Researcher: What surface does this antibody Fv cover on its target, a PPC domain-containing DNA-binding protein from an unclassified Chryseobacterium?
Target sequence: MNLQFFTGNLWYAQKIENTYIVSVNEEENILRGLSDFLKTQEIKSGKISGIGYLSEVVIRYFDPASQKQVDHILNGLVELSEISGNISEINGKPMLYLRINLNIDGYTTLTGQLLDAKVCGKAEFFVHPPEGSIINFKNKILNVNMNNWSCS
Starting design: VH: QVQLQQSGAELAKPGASVNLSCKASGYTDTDSNSHWVKQRPGQGLEWIGYINDEFGFTSYNQQFKDKATLTADKSSSTAYMQLSRLTYEDSSVYYCARDLGKKGSPAGFMDVWGTGTTVTVSS VL: DVLMTQIPLSLPVSLGDQASISCRSSQNFSYSSRKIRIEWYLQKPGQSPKLLIYKVSNRFSGVPDRFSGSGSGTDFTLKISRVEAEDLGVYYCFQRNYLPLTFGSGTKLEIK

Predicted complex (target, then binder):
């Protein structure tokens, strides 16, 4: 079995072929942990998915009723049923655009952009750099302000 | 021991803009959150918003969304607030506040406060 | 926005008295899965605010044990068991369960 193990101050990871399984340490900030992992492994593009448990989540979503971006903070245990997003490069640094689905009170789902969160217990992420990767894809996938989009 | 040094008093005319700064010293891991708070003379405290110093995410109190712009420079451990289109209602003391220690919590505590910057708007 | 209403607005006391300050919110914070994040700050005359209590009842480092916080639902209380001269000033509650974060209206603790 060809397993590689990597460790940082905020995370640990396994690599199998071109896929990393990354665990961000309990009580650590998810964006800081993932960003440190990406920097350490020199990953500047790719895809992330993951699951876990979080606390102290800040999420941004579009509220159709108010027609505005709304920021929401959640204190206490929240189940992360899905996170997915893209890694891009801006000014030589990896940038994360992550969207999440949260289970709230066992029944209600809140969906939006993850702005910040802390690991509660365990959070694991699959990181997929481009395979074969001479991709001339200039990352047009950027964090965008939804208020600037016209859909009428 | 973390200390927050705020920029000096500002005197401005209506319609102008001012830039306030808040520099942290004694703190080497600067991925914390910086909060800004307004206090008019003889009045209570109003939360303006916060910025994540490392990633630049901001969240504002809606009443200040078109008034205040928060930025940060992690390399100098300095947070900034620009107040625009000043009116007499903007004359106040403005505080910055941060949590101590390493980043672990979104929106962090306000356990260290600067001494405040007085902004006076008069013609 | 969550409105935090403090009662009383002014609390005259004699040194050594017990003092009690109430903070009432427009939103119920005791929903089952959410942790309650209520803080109390003291602003002495001419000074910046200082954190006293976080997470409803936890004293911040260096805060004397004569300060205690309690509450749930919509009602939160700060108590001072024996008021000392250094305790005078304006007390603010602060909630961080809902954005925007909001301060209470303030309670001035003063002599007589």

Modeller: It spans a helix bearing Arg32, strands bearing Glu56, Val58, Asp71, Ile73 and Asp116, and the loop around Asn75. All structures and binding effects here are computed, not measured. H: and L: mark the binder's heavy and light chains, target residues have no prefix, and each chain is numbered sequentially.

Researcher: What does H:Pro106 to Tyr do in CDR-H3?

Modeller: It ranks far worse than the starting design, our baseline. Proline sits against Glu56, Asp116 and Ala117. Tyrosine lies against Val58 and Ile73 instead, with a backbone hydrogen bond to Asp116, while CDR-L1 loses hydrogen bonds to Asn75 and Asp105. The ring may be too bulky here.

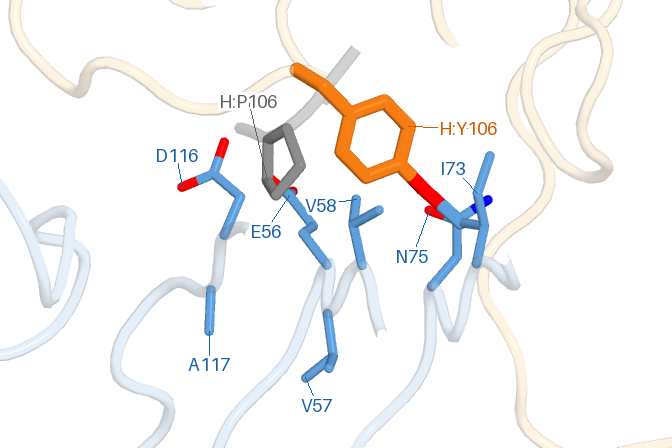
H:Pro106 to Tyr near Glu56, Val58, Ile73 and Asp116, with the old side chain gray, the new one orange and target residues blue. Dashes in these pictures mark polar contacts in a single prediction; some don't hold up in repeat predictions, and the text doesn't count them.

Researcher: And H:Ser59 to Val, in CDR-H2?

Modeller: Predicted affinity decreases. Serine hydrogen-bonds to Asp71, whereas valine, lacking a hydroxyl, only grazes it, Val58 and Leu115. That carboxylate probably needs a polar partner.

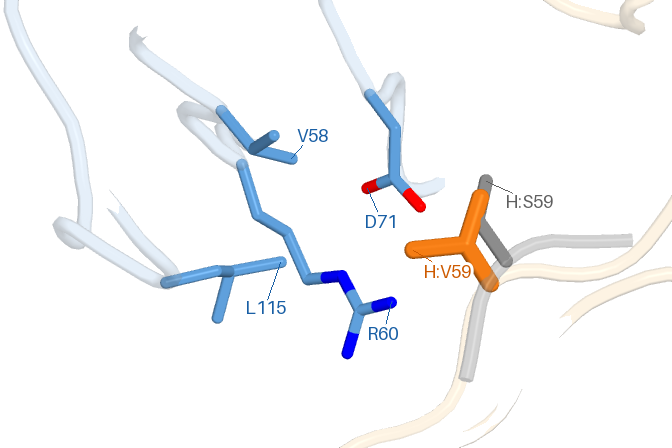
H:Ser59 to Val beside Val58, Asp71 and Leu115.

Researcher: Next door, H:Thr58 to Lys?

Modeller: This candidate ranks worse. Either residue bonds to Arg60 through its backbone, and L:Ser32 even gains a hydrogen bond to Asp105, so the contacts don't explain the drop.

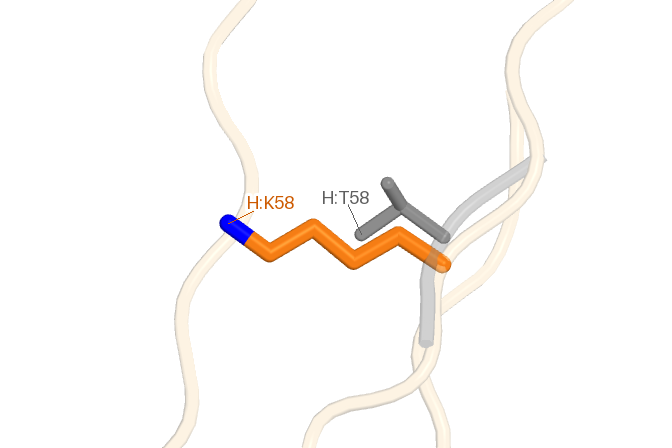
H:Thr58 to Lys, with no target residue close enough to show.

Researcher: What about H:Asp29 to Tyr together with H:Lys102 to Asp?

Modeller: The pair is predicted to weaken binding. Position H:29 makes no lasting contact either way, and H:102 gives up a faint touch on Arg32. CDR-L1 also loosens at Asn75 and Asp105. Neither edit can be singled out.

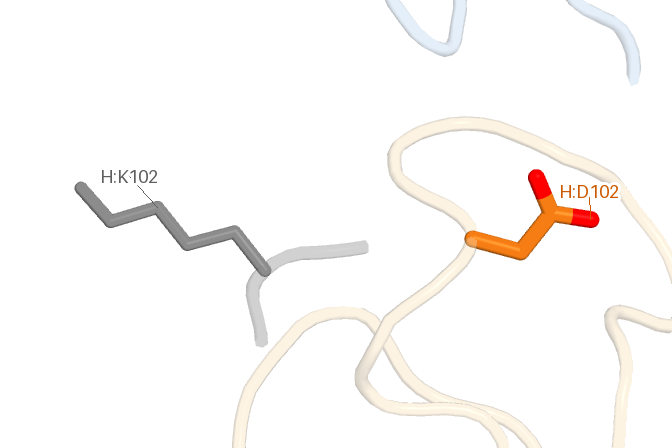
H:Lys102 to Asp, with the old binder laid onto the new pose and no target residue near enough to show.

Researcher: How does H:Tyr50 to Leu fare?

Modeller: Far worse than the baseline. Tyrosine merely brushes Val58, leucine has no stable contact, and the backbone hydrogen bond between L:Lys35 and Asn75 disappears. The ring may support the surrounding loops, since its direct contact seems too small to explain this.

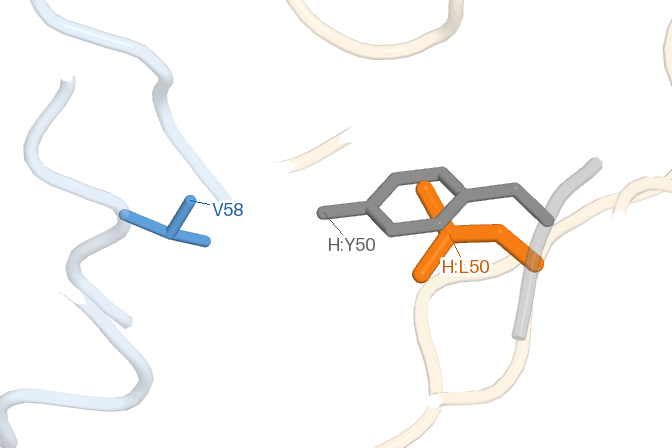
H:Tyr50 to Leu near Val58.

Researcher: H:Ala107 to Leu, in CDR-H3?

Modeller: Predicted affinity increases, and this becomes the baseline. Alanine hardly reaches Ile73, but leucine nestles against both Ile73 and Val58. H:Glu54 also gains a salt bridge to Lys39. Covering the hydrophobic patch plausibly outweighs the lost contacts of H:Ser105 with Glu56 and H:Phe55 with Arg32.

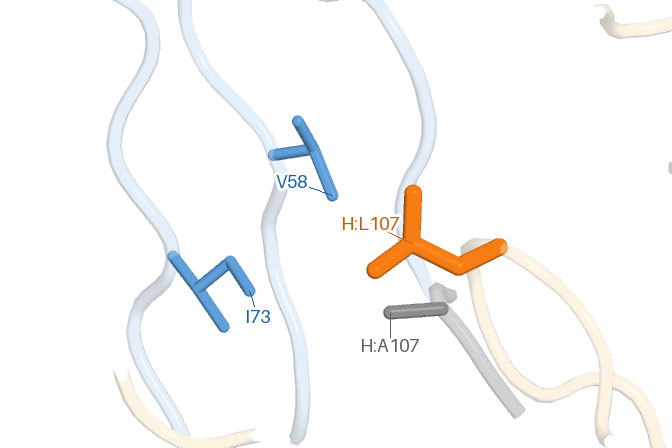
H:Ala107 to Leu beside Val58 and Ile73.

Researcher: In CDR-L1, what about L:Arg34 to Ser?

Modeller: The ranking is essentially unchanged, so arginine stays. In this baseline it only skims Leu74 and Asn75, and serine makes no persistent contact. There is apparently little to lose.

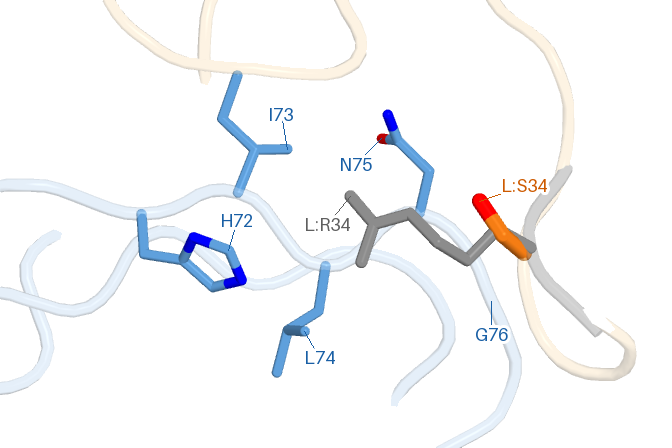
L:Arg34 to Ser near Leu74 and Asn75.

Researcher: And L:Lys35 to Ser?

Modeller: Predicted affinity holds about level, and the baseline stands. Serine still rests on Asn75 but lacks lysine's backbone hydrogen bond there and its contact with Gly76. Elsewhere, H:Phe55 regains Arg32 and the bridge to Lys39 goes. The long, charged side chain seems dispensable.

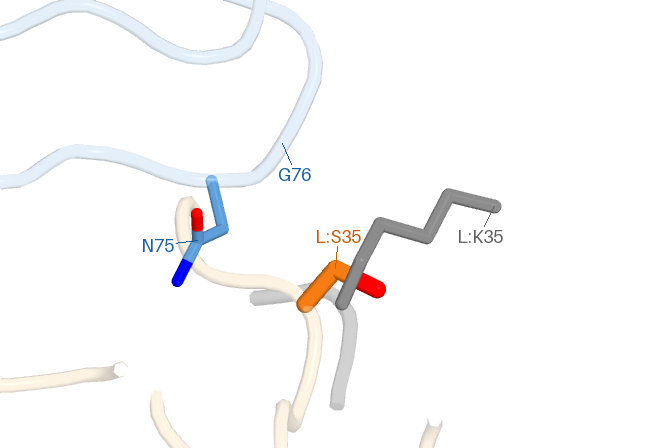
L:Lys35 to Ser beside Asn75 and Gly76.

Researcher: What happens with H:Gly104 to Arg?

Modeller: It ranks better and is carried forward. Glycine offers only glancing contact. Arginine lies along Glu27 and Glu28, forms a salt bridge with Glu28, and bonds to Lys118 through the backbone. Pairing with this acidic loop likely outweighs repulsion from nearby Arg32.

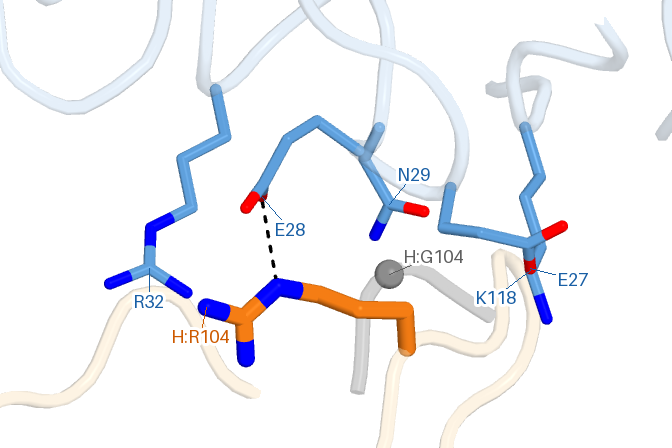
H:Gly104 to Arg among Glu27, Glu28, Arg32 and Lys118.

Researcher: Suppose we then change H:Arg104 to Tyr?

Modeller: That is predicted to weaken binding, so arginine remains. Tyrosine keeps the Lys118 bond and makes packing contacts and hydrogen bonds with Asn29 and Asp116, but leaves the glutamates. This suggests charge pairing matters more than simply filling space.

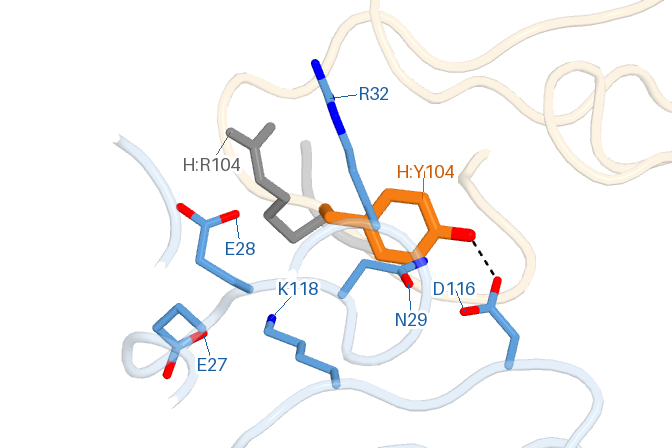
H:Arg104 to Tyr among Glu27, Glu28, Asn29 and Asp116.

Researcher: What about L:Arg34 to Lys?

Modeller: It ranks about the same and is not kept. In the current baseline, arginine bonds to the Leu77 backbone and forms a salt bridge with Asp105, while lysine just grazes Asn75. Those interactions vary between models and seem to contribute little.

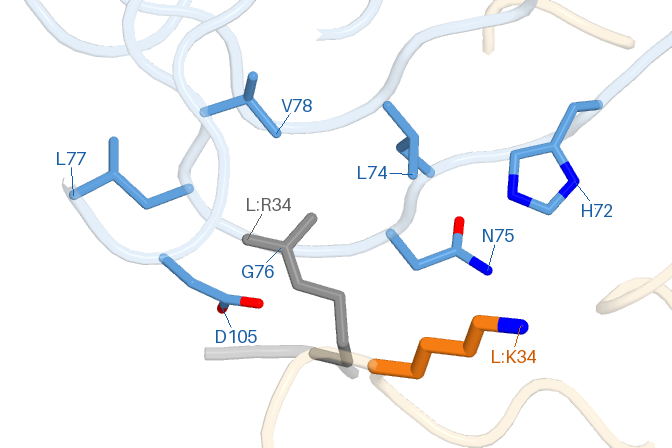
L:Arg34 to Lys near Asn75, Leu77 and Asp105.

Researcher: And H:Phe57 to Tyr combined with L:Arg96 to Ile?

Modeller: Together they are predicted to strengthen binding, and both enter the baseline. Tyrosine keeps the ring against Leu31 and Leu115 and adds packing and a hydrogen bond at Asp116, chemistry suited to a nonpolar patch with an acidic edge. Isoleucine loses the backbone bond to Asn75, touching it and Ile73 only lightly. Nearby, H:Pro106 gains Val58, and the backbone bond of H:Arg104 moves from Lys118 to Asn29. The credit cannot be divided between the edits.

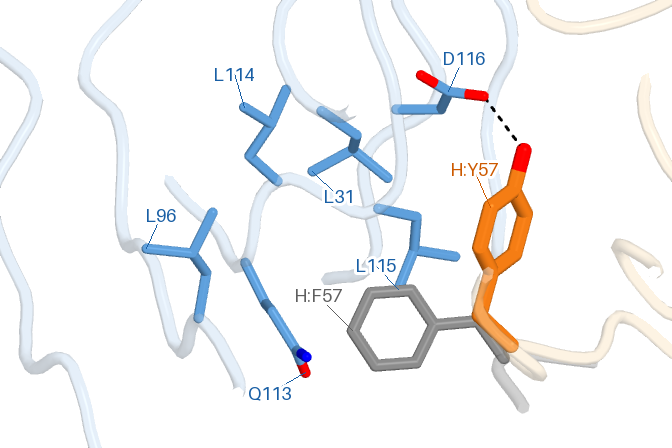
H:Phe57 to Tyr beside Leu31, Leu115 and Asp116.

Researcher: How about H:Pro106 to Ala with L:Arg34 to Ser?

Modeller: Predicted affinity falls. Alanine keeps Glu56, Asp116 and Ala117 and adds a backbone bond to Glu56, but loses Val58, while H:Tyr57 lets go of Asp116. Serine retains only a faint touch on Gly76. Its neutral result on an earlier baseline points toward alanine as the cause, without proving it.

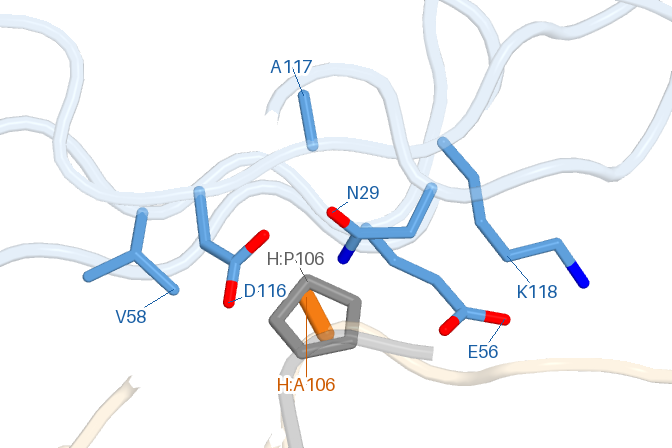
H:Pro106 to Ala among Glu56, Val58, Asp116 and Ala117.

Researcher: And H:Pro106 to Val?

Modeller: There is no clear change in rank, so proline stays. Valine makes the same contacts as alanine, so losing Val58 need not be costly. The bridge from L:Arg37 to Glu56 goes too, but H:Tyr57 keeps Asp116. The site may prefer roughly proline's bulk.

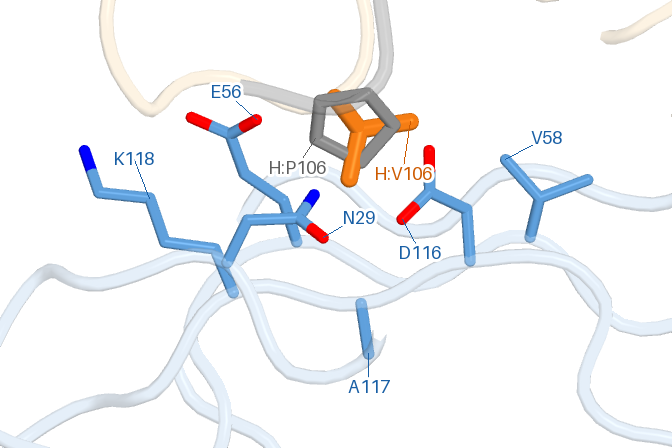
H:Pro106 to Val among Glu56, Val58, Asp116 and Ala117.

Researcher: In CDR-H1, H:Asp31 to Glu?

Modeller: Predicted affinity stays much the same, and aspartate is retained. The longer glutamate still lies against Arg32 but loses the salt bridge, and H:Arg104 slips off Glu27. The contacts don't show why this costs so little.

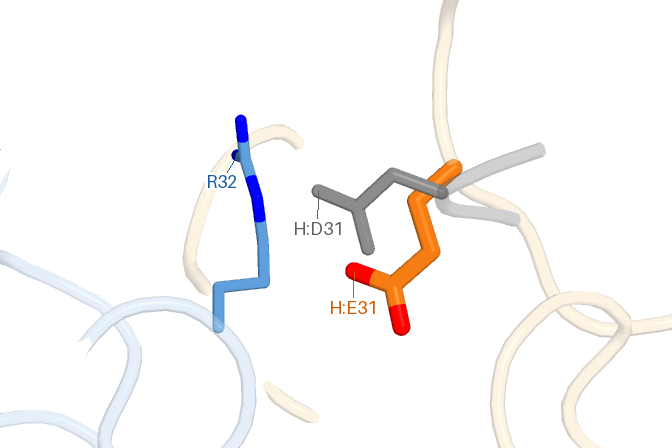
H:Asp31 to Glu beside Arg32.

Researcher: Which design is best overall?

Modeller: The one carrying H:Ala107 to Leu, H:Gly104 to Arg, H:Phe57 to Tyr and L:Arg96 to Ile. It ranks far better than the start, with a confidently predicted interface.
Final design: VH: QVQLQQSGAELAKPGASVNLSCKASGYTDTDSNSHWVKQRPGQGLEWIGYINDEFGYTSYNQQFKDKATLTADKSSSTAYMQLSRLTYEDSSVYYCARDLGKKRSPLGFMDVWGTGTTVTVSS VL: DVLMTQIPLSLPVSLGDQASISCRSSQNFSYSSRKIRIEWYLQKPGQSPKLLIYKVSNRFSGVPDRFSGSGSGTDFTLKISRVEAEDLGVYYCFQINYLPLTFGSGTKLEIK

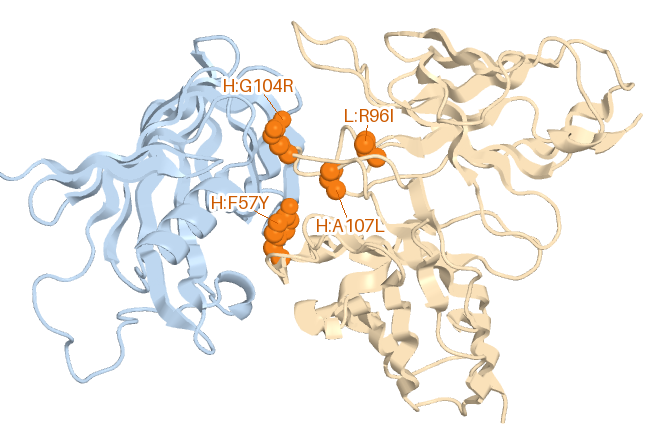
The final complex, with the target pale blue, the binder pale orange and side chains that differ from the start as orange spheres.

Researcher: So what does this target want from a binder?

Modeller: The predictions favor a positive side chain at H:104 for Glu28, a larger aliphatic one at H:107 for Ile73, a compact proline or valine at H:106, and a hydroxyl at H:59 for Asp71. They support tyrosine at H:57, spanning Leu31, Leu115 and Asp116, though only tested alongside isoleucine at L:96. H:Phe55 and H:Asp31 cover the helix, while L:Arg37 and L:Leu99 meet Glu56 and Ile73. Positions L:34 and L:35 look tolerant. The predictions disfavor tyrosine at H:106 or H:104, valine at H:59, lysine at H:58, and replacing H:Tyr50 with leucine, however little that ring touches the target.